Biochemist: What surface of the target does the binder cover?

Structural biologist: A mostly helical patch on the ribonuclease P protein component from Coxiellaceae, where hydrophobic and aromatic side chains lie among basic ones. All structures and outcomes here come from computation, not from measurement.

Biochemist: The target sequence is MSSGFSKNYRIRTTTEFQNVYSGHQFFSGHYYLFYYQNNNFGYPRLGVVAGKKSLKKATTRSCVRRIVKENFRILKYCLPPLDIVFIAKAQSKKASKKVLHACVSQLFRRLITCKIRKTYAEI

The starting minibinder, 67 residues long, is QSAEELEAFFVDQLARWLEENAPGDAARRERARRRFAEFLERFERLGGNMSEEEAARFMEEFLRSLQ

This is the structural model for those sequences.
């Protein structure tokens, strides 16, 4: 309860990630792809993927992950009980931290205001 | 002020209120989220357009209703 980003808020196992992907609810932005799926935990959970194929430098991978986690921490009490997975795209290495924060914040806010479904035409 | 900018303001205000008033109360947070969904529907029915001052008052009334 007192920790800001405890183990309970994390999607951890390969099976858990695959369960979210299998729901086919996703949005593809310029810097991030993200999937989401209702869960039965009563609180949101977050997974962040930053692959070596897309992002060569470890410092870049750490940065793009941190930006997502920071925005989640701020907005977690407003988020519905979804399992949410962000996947950093190669283009994210070219964006400033300010631009990435704005992008991630907007995506979370679209989940909060139920606007993501308007953009889910492609699988 | 665009509707999306005003909605971002509303979300930020709700996030702050929940952190201050319901950090350990999951049921209260869930109720507030449901009421917020209704609040956003009212905002959209009003045209999704108001001044910053009007938006602040609209949000303040909503937050007061959560007390």

What happens with E44→L in the binder?

Structural biologist: E44, on the binder's second helix, only grazes target K115. The design is predicted to bind much worse than the start, and it has no reliable pose. Losing a negative charge beside a basic surface may be the cause.

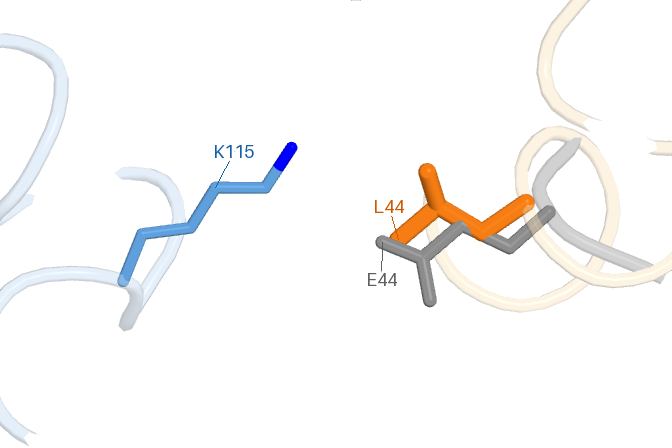
E44→L, overlaid on the earlier design's pose near K115, with the old side chain gray, the new one orange and target residues blue. The close-ups each come from a single predicted structure, whose polar contacts are dashed; some don't hold up in repeat predictions, and the text doesn't count them.

Biochemist: What about R33→I with L40→S?

Structural biologist: Both are on the second helix, where R33 rests against target C78 and P80, and L40 against T113. Predicted affinity decreases. The pose is uncertain, and either shorter side chain could be responsible.

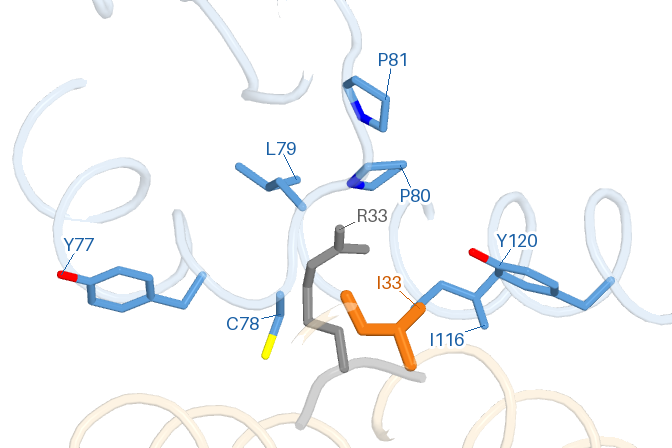
R33→I beside target Y77, C78, P80, I116 and Y120.

Biochemist: And R33→I with E7→Q?

Structural biologist: E7, on the first helix, forms a salt bridge with target K115. The calculation disfavors this pair too, again without a dependable pose. The shared isoleucine is a suspect, but neutralizing E7 could also matter.

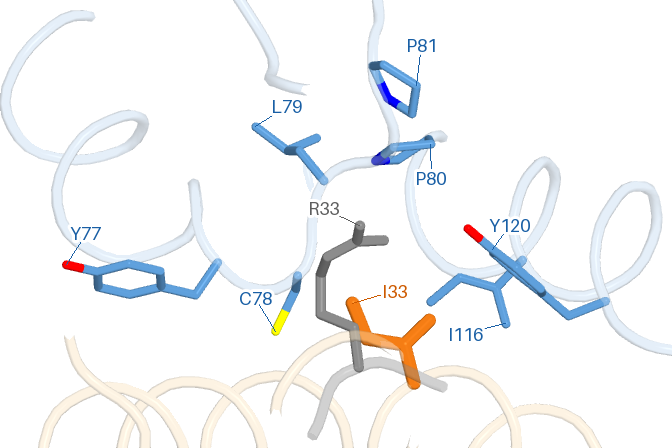
R33→I with target residues including C78, P80 and I116.

Biochemist: What does L14→G do?

Structural biologist: L14, on the first helix, lies against target C78. Computed binding goes down sharply, and the binder cannot be placed with confidence. Glycine probably leaves a gap and loosens the helix.

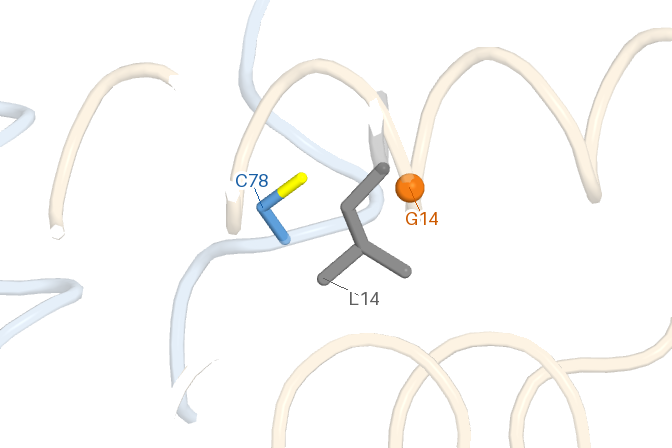
L14→G, superimposed on the earlier design's pose, near target C78.

Biochemist: And L14→F?

Structural biologist: This replaces the same leucine against C78. The design is predicted to bind better and becomes the parent, the design that further substitutions build on. F14 itself only brushes C78, but binder E7 switches from K115 to R117, and binder E30 now packs against and hydrogen-bonds to target Y120. Packing of A8 on R109 and of R33 on P80 is lost. The ring may help indirectly, by changing how the helices sit.

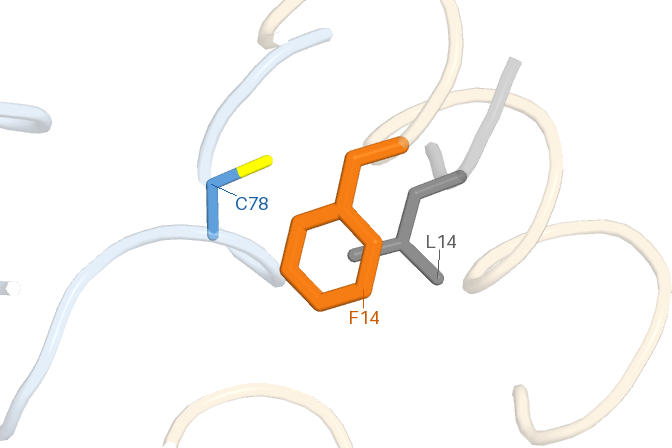
L14→F next to target C78.

Biochemist: How does R33→L with E41→I fare?

Structural biologist: In this parent, R33 lies against target C78, I116 and Y120, and hydrogen-bonds to Y120 and the Y77 backbone. E41, on the same helix, has no stable contact. Predicted affinity falls. L33 keeps the packing but cannot make those hydrogen bonds, while I41 just reaches target A121. The bonds from P23 to Y77 and E30 to Y120 also disappear. Arginine's polar tip probably matters, though its effect is not isolated.

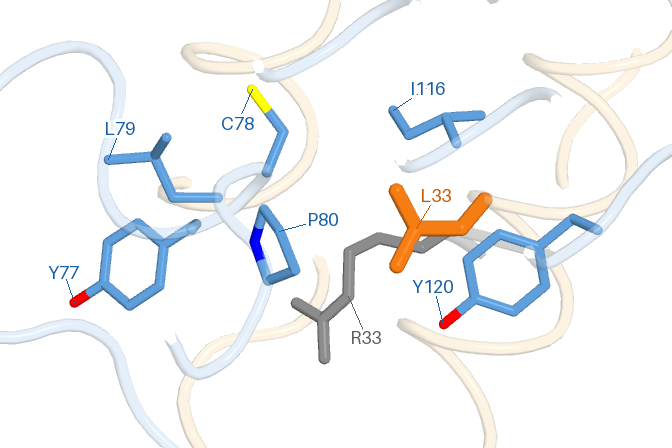
R33→L among target Y77, C78, I116 and Y120.

Biochemist: What about the neighboring R34→E?

Structural biologist: R34 leans on target Y120, and the substitution is disfavored by the calculation. E34 still packs there and binder F36 gains contact with I116, so the contacts offer no clear explanation. Placing another acid a helical turn from E30 might be costly.

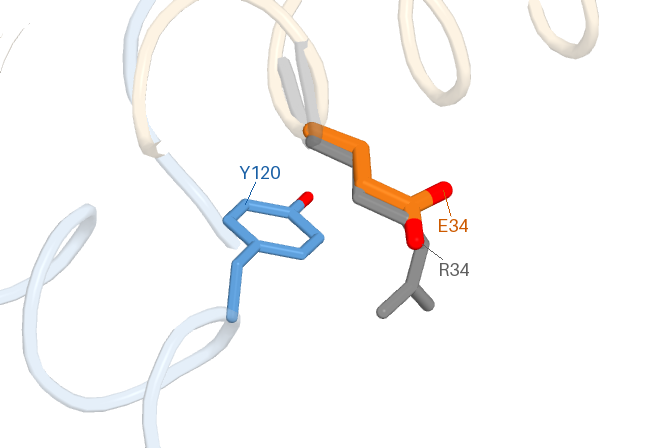
R34→E beside target Y120.

Biochemist: And E30→K?

Structural biologist: E30, on the second helix, both packs against and hydrogen-bonds to target Y120. Computed binding drops steeply. K30 hardly reaches the tyrosine, and R33 loses its own bond to it. Glutamate can accept a hydrogen bond from the hydroxyl and may also steady R33, whereas lysine suits neither job.

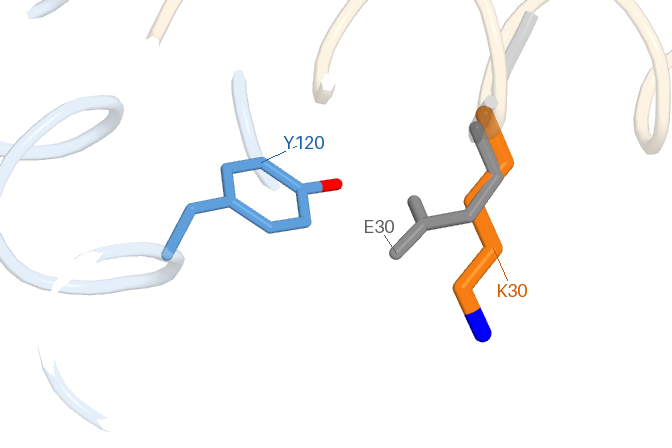
E30→K beside target Y120.

Biochemist: What happens with D12→E?

Structural biologist: D12, on the first helix, makes a salt bridge with target R109. The design is predicted to bind worse. E12 has no lasting contact, and at target I116, binder F36 gains packing while R33 loses it. The charge is unchanged, so the extra methylene probably misplaces the carboxylate.

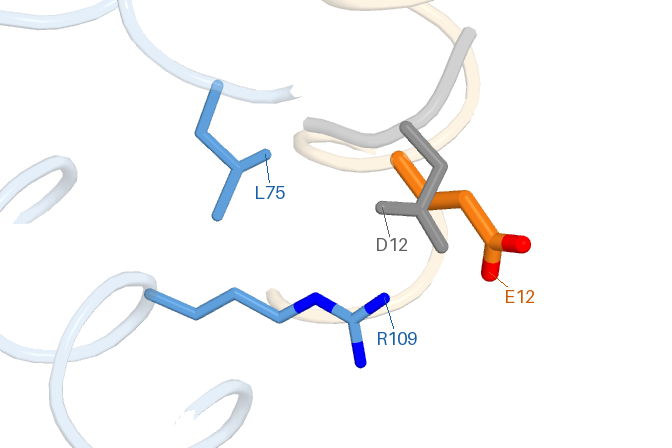
D12→E near target L75 and R109.

Biochemist: And P23→A?

Structural biologist: P23 is in the loop between the first two helices, with its backbone hydrogen-bonded to target Y77. The calculation favors the substitution, making this the new parent. A23 packs against Y77 in place of that bond. Removing proline's ring may let the loop settle more comfortably against the tyrosine.

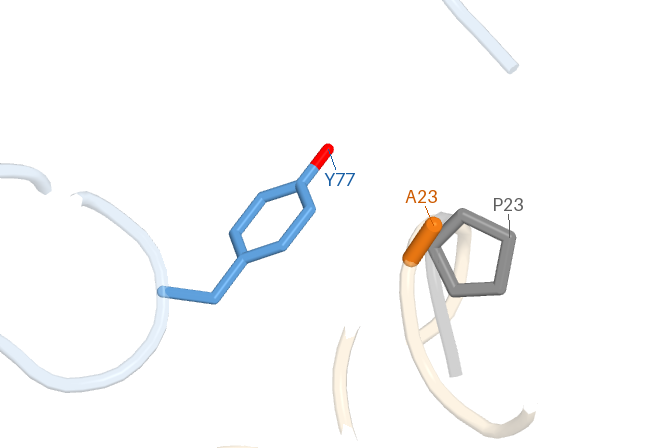
P23→A next to target Y77.

Biochemist: What does L6→D do?

Structural biologist: L6, early in the first helix, has no consistent contact with the target. Predicted affinity decreases. D6 makes none either, so the contacts do not account for the result.

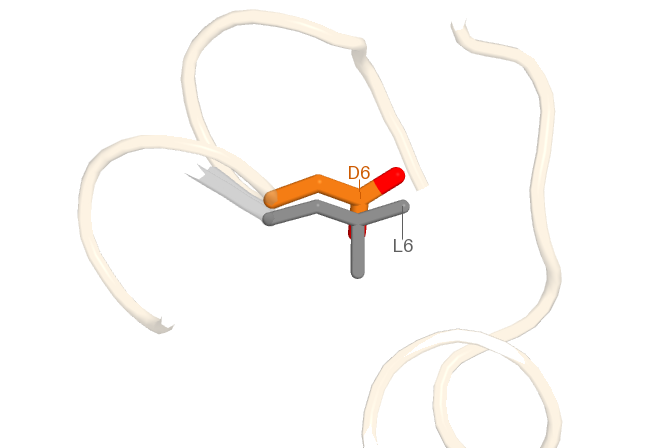
L6→D, with no target residue close enough to draw.

Biochemist: How about A8→Q with R34→H?

Structural biologist: A8, on the first helix, skims target R109, while R34 rests on Y120. Computed binding goes down. Yet Q8 and D12 now pack against R109, H34 stays on Y120, and L40 gains contact with R117. Added contacts evidently do not guarantee a better prediction, and neither substitution can be singled out.

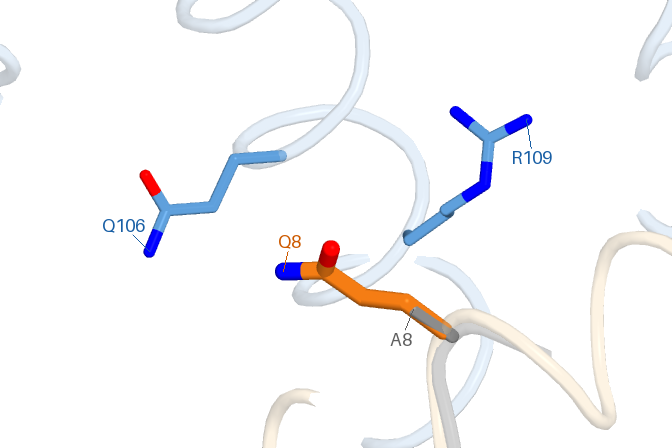
A8→Q near target Q106 and R109.

Biochemist: And E7→D with D12→Q?

Structural biologist: These acids form salt bridges with target R117 and R109, respectively. The pair is strongly disfavored by the calculation. D7 lies against T113 instead, Q12 holds no steady contact, and binder A37 comes away from I116. One side chain probably falls short and the other lacks the charge, though their shares of the loss are unknown.

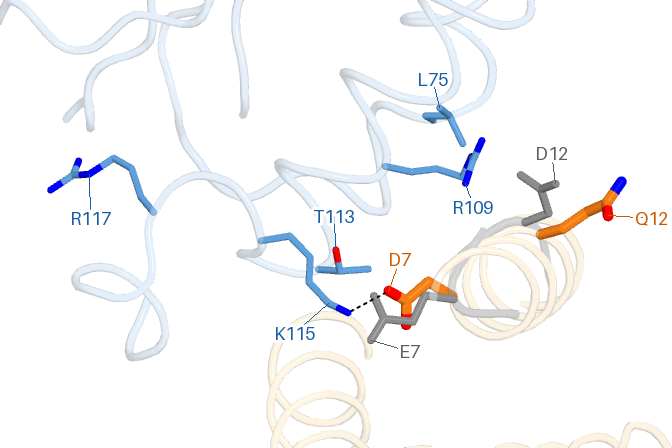
E7→D and D12→Q near target R109, T113, K115 and R117.

Biochemist: What about A23→R?

Structural biologist: A23 is the loop residue resting on target Y77. Predicted affinity is essentially unchanged, so the parent keeps alanine. R23 also packs on Y77, and farther away binder E4 gains a salt bridge with R110. The position seems to have room for both small and long side chains.

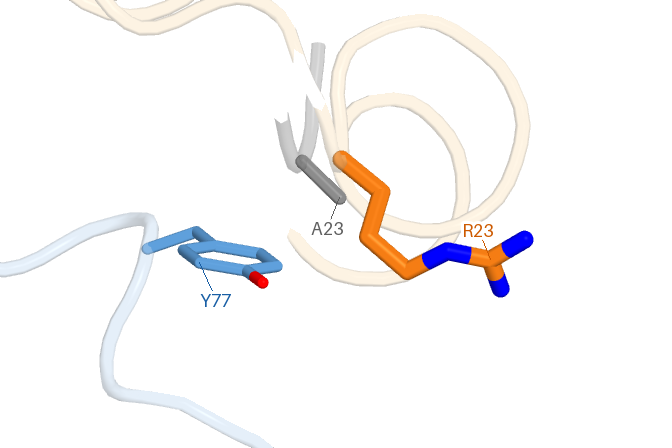
A23→R next to target Y77.

Biochemist: And R33→F with E44→P?

Structural biologist: R33 has its packing and hydrogen bonds around target Y77 and Y120, and E44 now forms a salt bridge with R117. The design is predicted to bind far worse, with no trustworthy pose. Phenylalanine lacks arginine's hydrogen-bond donors, while proline removes a charge and may disrupt the helix. Either could be to blame.

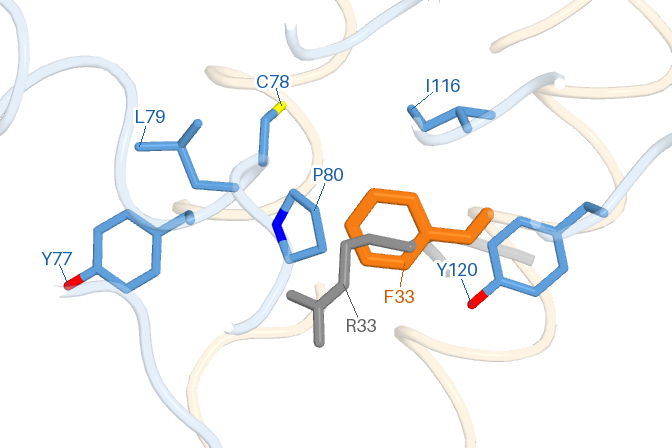
R33→F among target Y77, C78, I116 and Y120.

Biochemist: What happens when L6→D comes with A8→G?

Structural biologist: L6 has no regular target contact, and A8 only skims R109. Computed binding goes up, and both substitutions pass into the parent. D6 still makes no contact, and G8 still skims R109. Since L6→D alone is disfavored on the same parent, the gain points to glycine, at least alongside D6. The contacts do not reveal why.

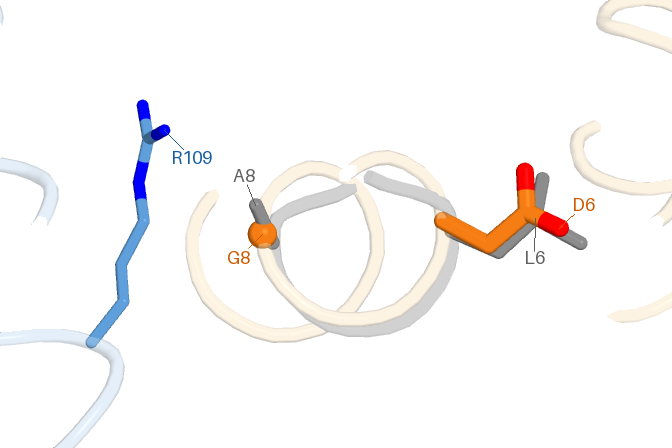
A8→G and L6→D, with target R109.

Biochemist: How does F39→L with N49→R fare?

Structural biologist: Neither F39, on the second helix, nor N49, in the loop after it, touches the target consistently. Predicted affinity increases, and this becomes the parent. The new residues make no steady contact either, but binder E4 gains packing on Q106, and L40 on I116. That suggests a small adjustment within the binder, which cannot be credited to either substitution alone.

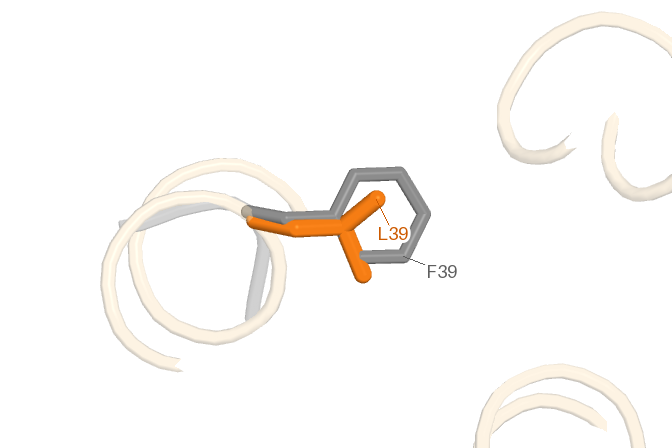
F39→L, with no target residue near enough to show.

Biochemist: What about A15→N with E30→A?

Structural biologist: A15, on the first helix, sits against target L75, and E30 is bonded to Y120. Computed binding goes down a long way. N15 packs on L75 and C78 and hydrogen-bonds to the backbone of I74, Y77 and C78, but A30 scarcely touches Y120. R33 loses its Y120 bond and C78 packing, and E4 loses a salt bridge with R110. The losses at Y120 resemble those with E30→K, although asparagine's own effect is unknown.

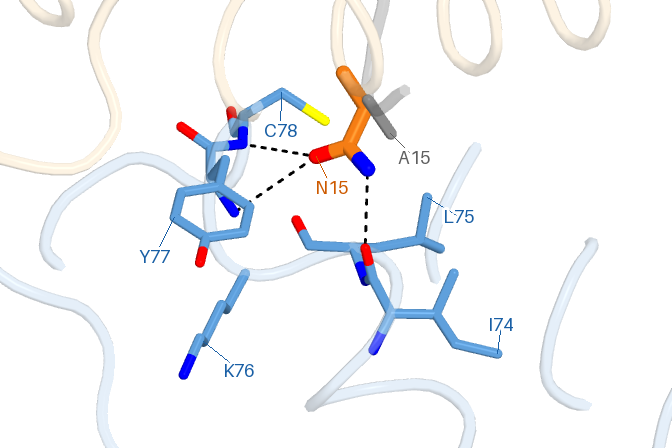
A15→N beside target I74, L75, Y77 and C78.

Biochemist: And E30→N?

Structural biologist: The same glutamate on Y120 is replaced, and the design is predicted to bind much worse. N30 makes only glancing contact with the tyrosine, and binder L40 loses its packing on I116. Polarity alone seems insufficient, so glutamate's reach, its charge or both probably count.

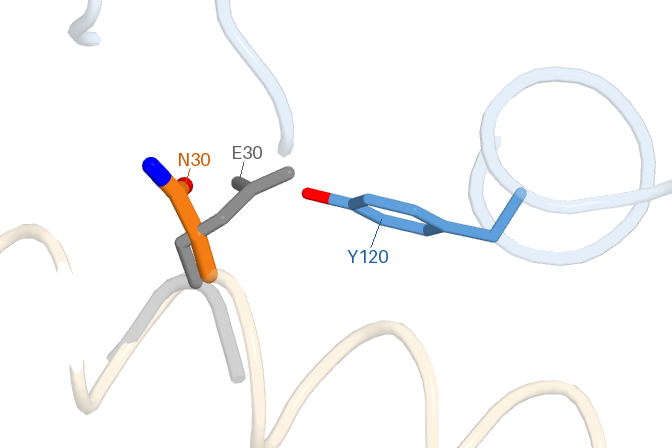
E30→N beside target Y120.

Biochemist: Which design comes out best overall?

Structural biologist: The one carrying L6→D, A8→G, L14→F, P23→A, F39→L and N49→R. It is predicted to bind far better than the start, with a confidently modelled interface.

Its sequence is QSAEEDEGFFVDQFARWLEENAAGDAARRERARRRFAELLERFERLGGRMSEEEAARFMEEFLRSLQ

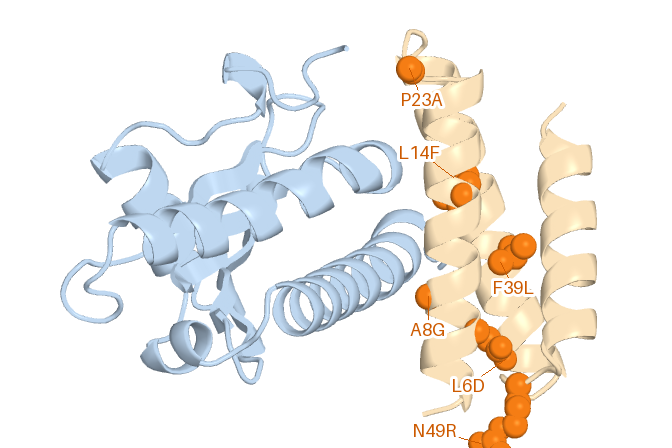
The final complex, with the target pale blue, the binder pale orange and side chains that differ from the start as orange spheres.

Biochemist: So what does this target want from a binder?

Structural biologist: The predictions favor acids placed to meet the target's arginines: binder E4 at R110, D12 at R109, and E7 and E44 at R117. Length appears to matter along with charge, most clearly at position 12, where aspartate is favored over glutamate.

They also favor glutamate at 30 and arginine at 33, both hydrogen-bonded to target Y120, with R33 also reaching the Y77 backbone and R34 lying against Y120. Around these, nonpolar side chains cover the target: V11 on R109 and I112, F14 on C78, A15 on L75, L18 on Y77 and C78, and F36, A37 and L40 on I116. Several of these are supported only by their modelled contacts. Alanine or arginine at 23 is favored over proline against Y77, and glycine at 8 is favored in the company of D6.

The calculations argue against glycine at 14, glutamate at 34, leucine at 44, and lysine or asparagine at 30. Every design with a hydrophobic replacement for R33 is also disfavored, although each carries another substitution. Above all, the predictions warn against trading away the salt bridges or the hydrogen bonds at Y120, even when new contacts appear elsewhere.